# Reshaping a nanobody against a nucleotidyl transferase domain protein

The starting design is a 121-residue nanobody (VHH) set against a polymerase nucleotidyl transferase domain-containing protein from Verrucomicrobiota. Every structure and binding outcome here is a computed prediction, not a laboratory measurement.

Target sequence: MKARRLIREDTLRDPRYPAHKIADQLLPYLRVLVEQFQPHRVILFGSYAYGQPNRDSDVDLLIIKELRQSPLKEAIAIRQAWWPVRKVSASLPFDLLVIDEAGHRERLEHAAGFYDRAVSEGLTLA

Starting nanobody: QVQLQESGGGLVQAGGSLRLSCAASGRLPSYYKRGWYRQAPGKERELVATIDTEGYTYYADSVRGRFTIARDNAKNTVYLQMNSLNPEDTAVYYCNARVRFLRDLRKIDYWGQGTQVTVSS

Modelled complex:
């Protein structure tokens, strides 16, 4: 079973968004993320979504998925799965935030400014 | 409130090594990233290396394989080991702590005052 429709490559490559500049480098990481961790949603936020990134800018990912372990351990597992990708693509300065649906809903209900912007203006890539 | 203090800079011959240290005072939240940036005369500040709370590291291409970032959580200190230095590594090196508040995703950066590294040929 292919996970083709889980990655919004057209959105990632859209030149309206700064993320298109790193699309080739980012896609291999997204493929591993989607295939191995089956997230409910992956949101790219921050400067690559709605700012002016430079090579020092973080690649900020909000990952909403079923938690099978603590959020910290989930992030560690994702970075470990990404280790082989660093051999075939550029290393990127990722910033990973992993939460479940309940955590996502709770934050939306409490209307924190940066969180609301990340969800509303961010790029849903999977 | 976090205050950062760099040390270990100085003058070194090309091919030599230096180890920079960055001690943090104050309490860092549970999620943060520590890093080193540098600024050469007449150039923009550039990222050199980062290390996060899980130990994930990132290096700029210009230093990959020569520099190593490490942390000592007991001392609340981050190190930058710089090997095979060349004159193009001459710069003021700044340490950074970037705090991400997971509740609302807000970011705050704390910066040190900088330490000079000069590599002579």
């Amino acid at each position: 079973m292919k996970a083709r429709r889980l990655i919004r490559e057209d959105t990632l490559r859209d030149p309206r968004y700064p993320a298109h500049k790193i699309a080739d480098q980012l896609l291999p990481y997204l493929r591993v993320l989607v295939e191995q961790f089956q997230p409910h949603r992956v949101i790219l936020f921050g400067s690559y979504a709605y700012g002016q990134p430079n090579r020092d800018s973080d690649v900020d990912l909000l990952i909403i998925k079923e938690l099978r372990q603590s959020p910290l351990k989930e992030a560690i597992a994702i970075r470990q799965a990404w280790w082989p990708v660093r051999k075939v693509s550029a290393s990127l300065p990722f910033d990973l935030l992993v939460i479940d649906e309940a955590g996502h809903r709770e934050r939306l209900e409490h209307a924190a400014g940066f969180y609301d912007r990340a969800v509303s203006e961010g790029l849903t890539l999977a | 409130q976090v205050q950062l203090q760099e040390s270990g800079g100085g003058l070194v011959q090309a091919g030599g090594s230096l180890r920079l240290s960055c001690a943090a005072s104050g309490r860092l939240p549970s999620y943060y990233k520590r890093g080193w940036y540098r600024q050469a005369p007449g150039k923009e500040r550039e990222l050199v290396a980062t290390i996060d709370t899980e130990g994930y590291t990132y290096y700029a291409d210009s230093v990959r394989g020569r520099f190593t970032i490490a942390r000592d959580n007991a001392k609340n200190t981050v190190y930058l080991q710089m090997n095979s230095l060349n004159p193009e590594d001459t710069a003021v090196y700044y340490c950074n702590a970037r705090v991400r508040f997971l509740r609302d995703l807000r970011k705050i950066d704390y910066w040190g005052q900088g330490t000079q590294v000069t590599v002579s040929s």

Numbering runs sequentially along each chain, without an antibody scheme. The binder's Lys33, Arg98 and Lys107 form salt bridges with target Asp58, and its Arg100 pairs with target Asp60 and Asp95. Among the binding loops, CDR3 rests on target Phe45, Leu97, Phe114 and Tyr115, while CDR2 lies along the target helix bearing Leu72, Ile76 and Arg79 and the loop from Ser91 to Pro93.

## Step 1: K33Q/R106G

The K33Q/R106G variant's affinity is estimated to be far lower than the starting design's. Binder Lys33 pairs with target Asp58, and binder Arg106 leans on target Phe114. Glutamine lacks the charge and glycine has no side chain, so either loss could matter. The variant cannot be placed reliably, leaving its contacts unknown.

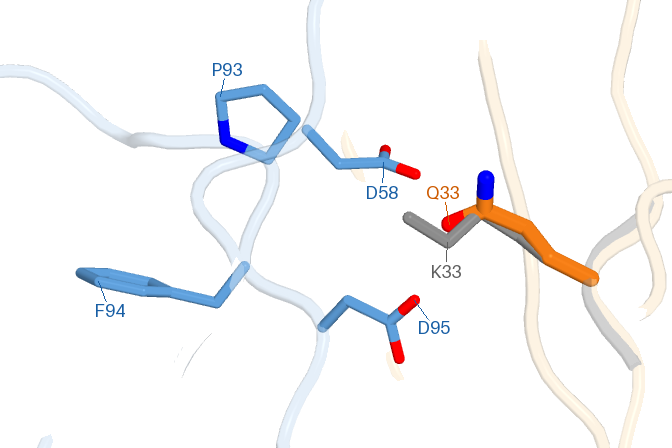
K33Q, overlaid on the earlier pose near target Asp58 and Asp95, with the old side chain gray, the new one orange and target residues blue. Throughout, dashed lines are the polar contacts of just the one model drawn; only those that persist from model to model count as bonds in the text.

## Step 2: Y56F/Y58V/R100K/D104Q

With Y56F/Y58V/R100K/D104Q, predicted affinity worsens sharply, so the starting design stays. No trustworthy pose emerges. Lysine may fail to span target Asp60 and Asp95 as the broad tip of binder Arg100 does, and valine offers less surface than binder Tyr58 to the target loop around Leu92. Neither explanation is tested alone.

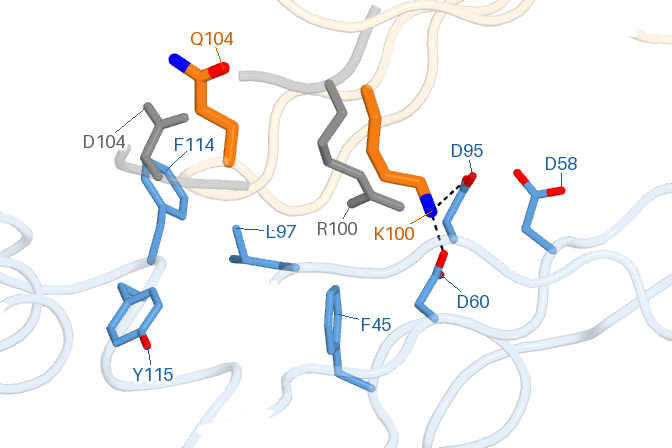
R100K and D104Q, with target Asp60, Asp95, Phe114 and Tyr115.

## Step 3: Y31W/T53Y/Y56W/Y58F

Given Y31W/T53Y/Y56W/Y58F, the nanobody is predicted to bind more tightly, and it becomes the best design so far. Binder position 31 trades a hydrogen bond to target Asp95 for packing against Pro71 and Leu72. Where threonine had no lasting contact, binder Tyr53 covers target Leu72, Ala75 and Ile76.

Binder Trp56 keeps the tyrosine's contact with target Arg79, adds target Tyr29, Trp82, Trp83, Arg86 and Phe94, and hydrogen-bonds to the Leu92 backbone. Binder Phe58 keeps the same neighbours. Larger rings plausibly bury more nonpolar surface, though the credit belongs to the whole set.

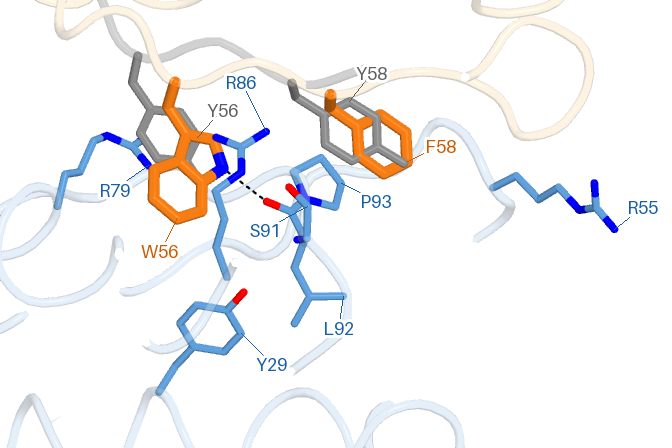
Y56W and Y58F, with target Tyr29, Arg79, Arg86 and Ser91 to Pro93.

## Step 4: E54V/F58Y

E54V/F58Y is expected to make the nanobody a stronger binder than the best design so far, and both substitutions are kept. Binder Val54 touches target Ile76 and Arg79 as glutamate did, and the restored Tyr58 stays on the same target loop. Binder Trp56 gains a hydrogen bond to target Ser91. A nonpolar neighbour may suit target Ile76, but such similar contacts explain the gain only partly.

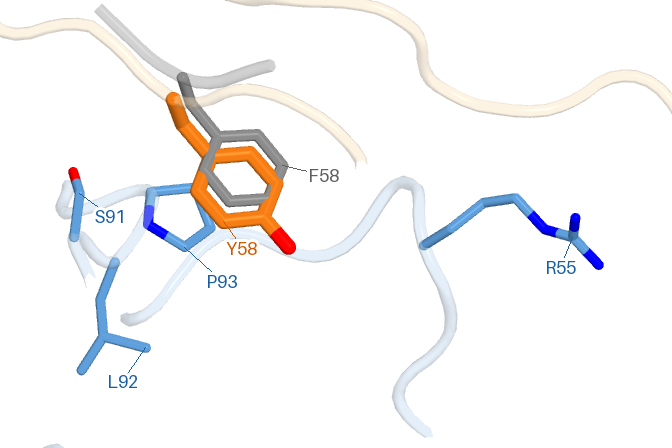
F58Y, with target Arg55, Ser91, Leu92 and Pro93.

## Step 5: K33R/D52N/R98T/R103W

Estimated affinity for K33R/D52N/R98T/R103W falls far below that of the best design so far, and the set is dropped. Its placement is uncertain, so only the old contacts offer clues. Binder Asp52 and Arg98 lose the charges that paired them with target Arg79 and Asp58, respectively. Arginine may also fit poorly where binder Lys33 reaches the backbone of target Pro93 and Phe94.

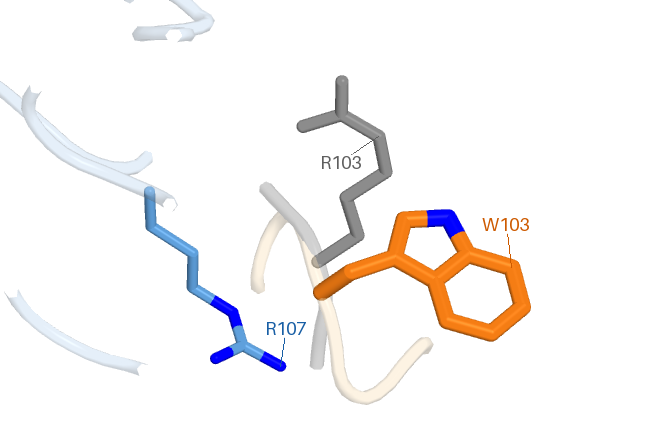
R103W, with target Arg107.

## Step 6: D52Q/V54L/W56D/R103Y

After D52Q/V54L/W56D/R103Y, computed affinity is much worse, and the step 4 design stands. Aspartate at binder position 56 forms salt bridges with target Arg79 and Arg86 but gives up the tryptophan's aromatic packing. Binder Gln52 exchanges the bridge to target Arg79 for a hydrogen bond to the Phe94 backbone, and binder Thr57 loses hydrogen bonds. Binder Leu54 keeps its neighbours, while Tyr103 adds contact with target Glu106 and Ala111. The new interactions apparently cannot repay what is lost.

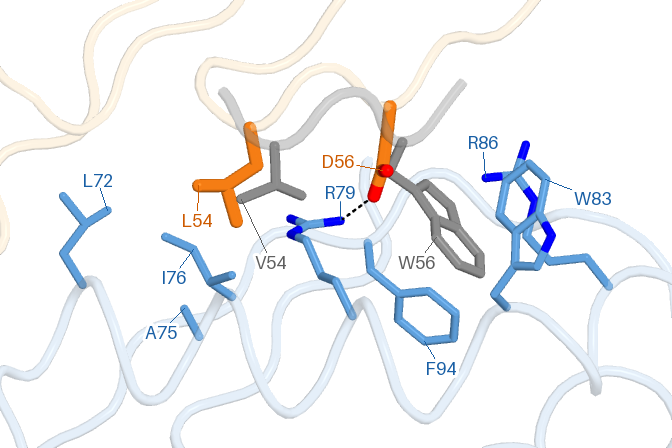
W56D and V54L, with target Ile76, Arg79, Trp83 and Arg86.

## Step 7: R100Y/L105M

Carrying R100Y/L105M, the nanobody is modelled as binding far more loosely, so neither substitution is kept. Binder Arg100 and Leu105 both rest on target Phe45 and Leu97. Their replacements could offer nonpolar surface, but tyrosine cannot form the salt bridges to target Asp60 and Asp95. That is a plausible cause, though there is no dependable pose to check.

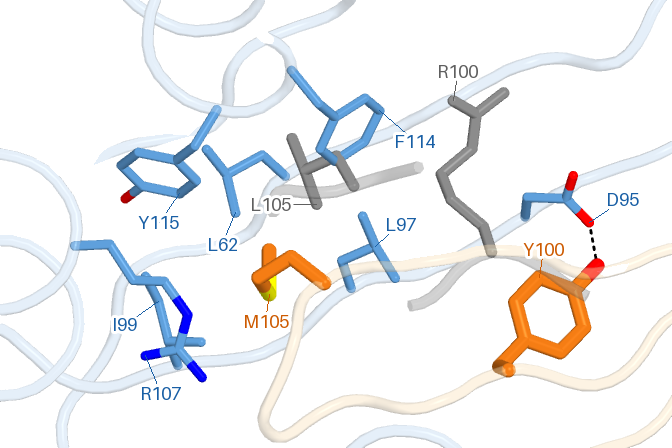
L105M and R100Y, with target Asp95, Leu97, Phe114 and Tyr115.

## Step 8: D52Y/Y53W

D52Y/Y53W is predicted to leave the binder far weaker than the best design so far, and is set aside. Binder Tyr52 still touches target Arg79 and bonds to the Phe94 backbone, but the salt bridge is gone. Binder Trp53 retains target Leu72 and loses Ala75. Nearby, binder Trp56 loses target Tyr29 and Ser91, and binder Arg64 approaches the like-charged target Arg86. The added bulk may unseat CDR2.

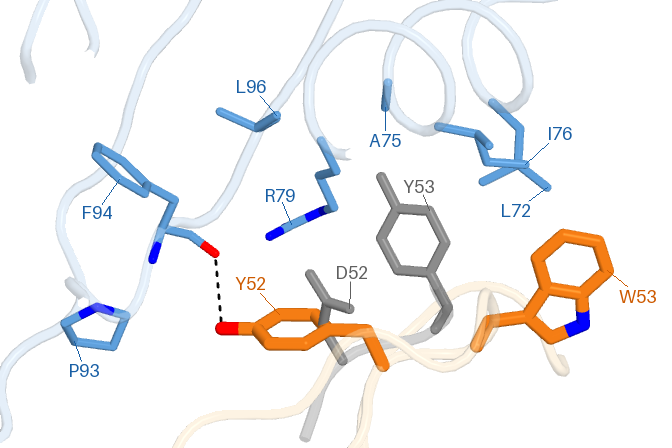
Y53W and D52Y, with target Leu72, Ala75, Arg79 and Phe94.

## Step 9: Y58D/D104S

The Y58D/D104S variant's affinity is estimated to be lower than that of the best design so far, which stays. Aspartate only grazes target Arg86 and Ser91, whereas binder Tyr58 lay across the loop, and binder Trp56 loses packing on target Arg79 and Phe94. Binder Ser104 lacks the earlier backbone hydrogen bond to target Tyr115. Loosening in either binder loop could be responsible.

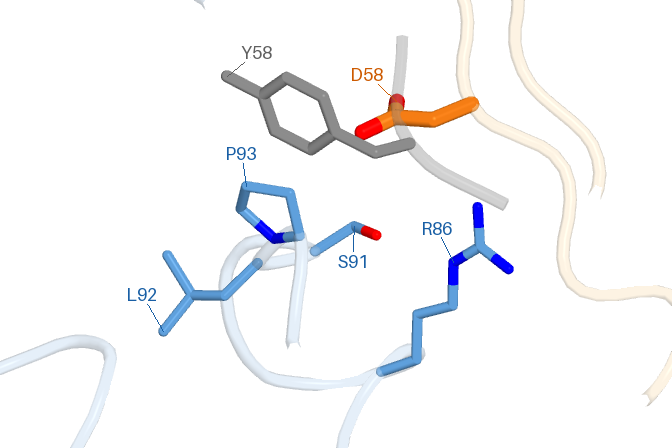
Y58D, with target Arg86, Ser91, Leu92 and Pro93.

## Step 10: K33Y/V54M/T57I/L105M

With K33Y/V54M/T57I/L105M, predicted affinity drops steeply, and nothing is carried forward. Tyrosine cannot reproduce the charge pairing of binder Lys33 with target Asp58, and isoleucine lacks the hydroxyl that binder Thr57 offers target Arg86. The methionines alter side chains already packed against the target. Without a credible pose, these remain possible causes.

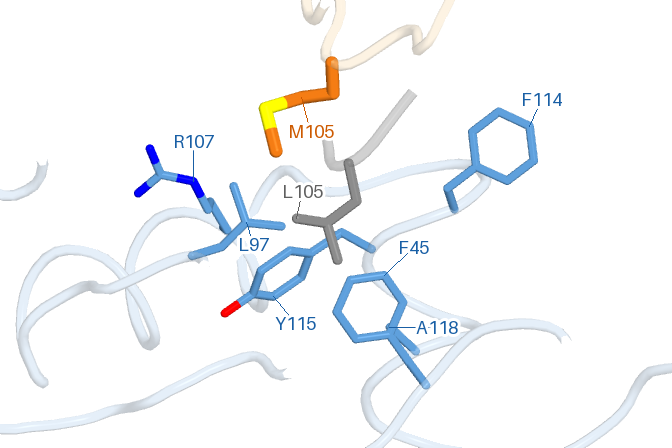
L105M, overlaid on the earlier pose, with target Phe45, Leu97 and Tyr115.

## Step 11: V54A/T57E

Given V54A/T57E, the nanobody is predicted to bind more tightly, making this the best design so far. Binder Ala54 still reaches target Ile76 and Arg79. Binder Glu57 keeps a backbone hydrogen bond to target Ser91 but loses the bonding to Arg86. Elsewhere, binder Ser30 settles on target Leu72, and the backbone of binder Leu47 bonds to target Asp56. The local contacts do not explain the gain, although a smaller residue at 54 may ease the fit.

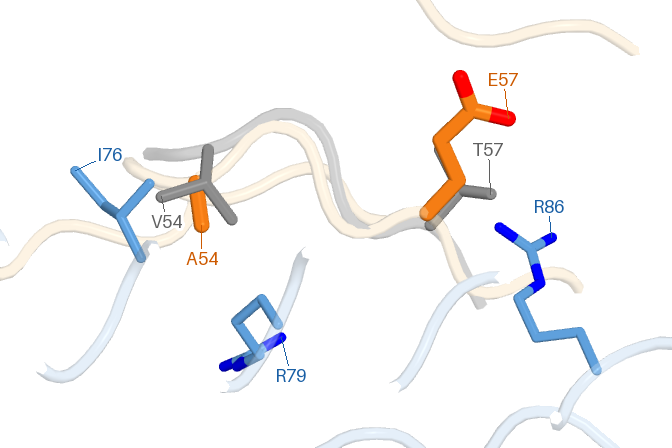
T57E and V54A, with target Ile76, Arg79 and Arg86.

## Step 12: W31G/W56Y/R98K/R103T

W31G/W56Y/R98K/R103T is expected to weaken binding greatly relative to the best design so far, and is discarded. Binder Gly31 merely brushes target Leu72, where tryptophan also covered Pro71, Ala75 and Leu97. Binder Tyr56 misses target Tyr29, Trp82 and Trp83. Binder positions 98 and 103 lose their salt bridges to target Asp58 and Glu106, respectively. A new bridge from binder Lys107 to target Asp60 seems too little compensation.

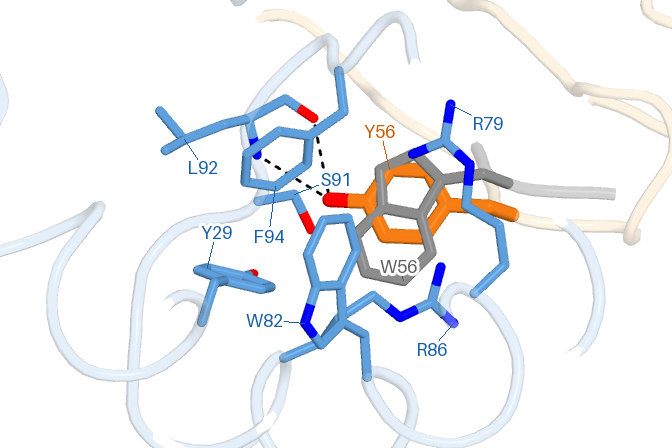
W56Y, with target Tyr29, Arg79, Trp82, Arg86 and Phe94.

## Step 13: R98K/I108Y

Estimated affinity for R98K/I108Y is lower than for the best design so far, which is retained. Binder position 108 has no lasting target contact before or after, so suspicion falls on Lys98, which scarcely reaches target Asp58. Equal charge does not guarantee arginine's reach. Binder Trp56 and Arg103 also lose polar links to target Ser91 and Glu106, so indirect effects remain possible.

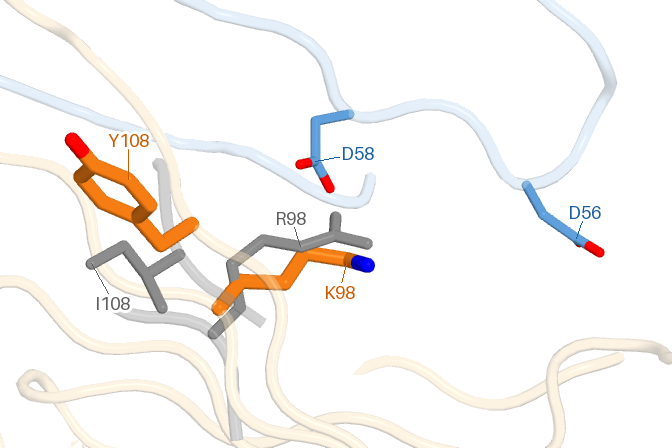
R98K and I108Y, with target Asp56 and Asp58.

## Step 14: W31N/Y53N/A54E/W56Y

After W31N/Y53N/A54E/W56Y, computed affinity is far worse, and the step 11 design stands. Binder Asn31 has no stable contact, Asn53 only skims target Leu72, and binder Tyr56 retains just target Arg79. Binder Glu54 lies against target Leu72 and Ile76. This roughly mirrors step 3, supporting the inference that the large rings matter as a group.

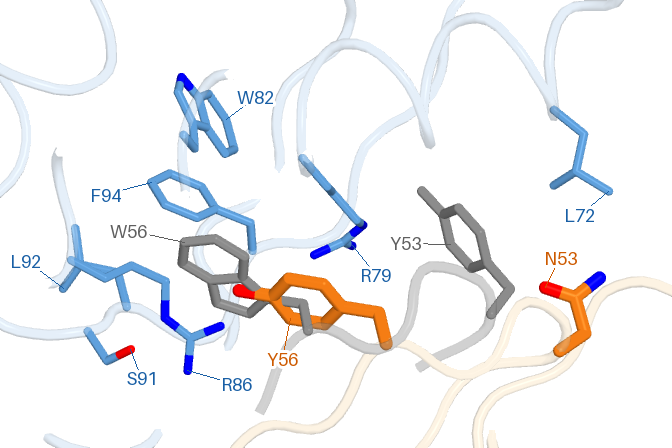
W56Y and Y53N, with target Leu72, Arg79, Trp82 and Phe94.

## Step 15: K33H/R100F

Carrying K33H/R100F, the nanobody is modelled as binding much more loosely, and the pair is dropped. Binder His33 hydrogen-bonds to target Asp95 instead of bridging to Asp58. Binder Phe100 rests on target Asp95 and Leu97 with no charge to offer. Binder Lys107 picks up target Asp60 and Asp95, but apparently cannot replace the lost positive charges.

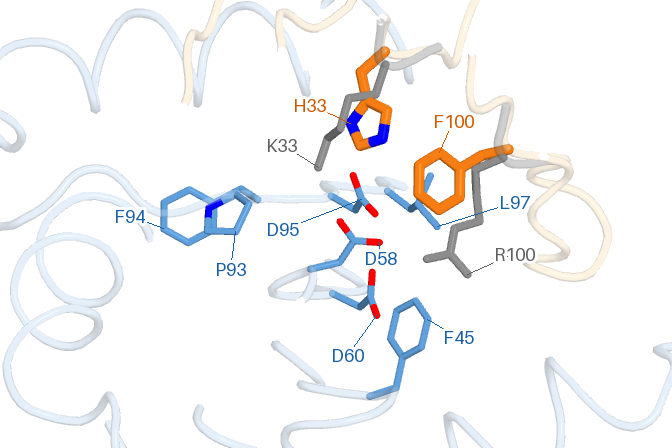
R100F and K33H, with target Asp58, Asp60, Asp95 and Leu97.

## What this target wants from a binder

The overall best is the step 11 design, Y31W/T53Y/E54A/Y56W/T57E relative to the start. It is predicted to bind far better than the starting nanobody, with a confidently modelled interface.

Final sequence: QVQLQESGGGLVQAGGSLRLSCAASGRLPSWYKRGWYRQAPGKERELVATIDYAGWEYYADSVRGRFTIARDNAKNTVYLQMNSLNPEDTAVYYCNARVRFLRDLRKIDYWGQGTQVTVSS

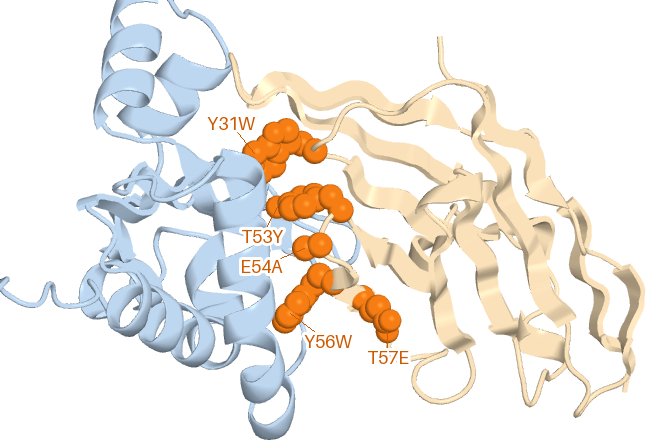
The final complex, with the target pale blue, the binder pale orange and side chains that differ from the start as orange spheres.

The predictions favor positive side chains facing the target's Asp58, Asp60 and Asp95, particularly binder Lys33, Arg98 and Arg100, along with binder Asp52 opposite target Arg79. Every variant altering one of these fares worse, though always alongside other substitutions.

They also favor broad aromatic packing: binder Trp31 and Tyr53 around target Leu72, binder Trp56 among target Tyr29, Trp82, Trp83 and Phe94, and binder Tyr58 across target Ser91 to Pro93. A small nonpolar residue appears to suit binder position 54, and binder Leu105 remains against target Phe45, Leu97 and Tyr115.

On this computed evidence, avoid neutralizing the salt bridges, assuming lysine and arginine are interchangeable, shrinking the rings, or enlarging binder positions 52 and 53 together.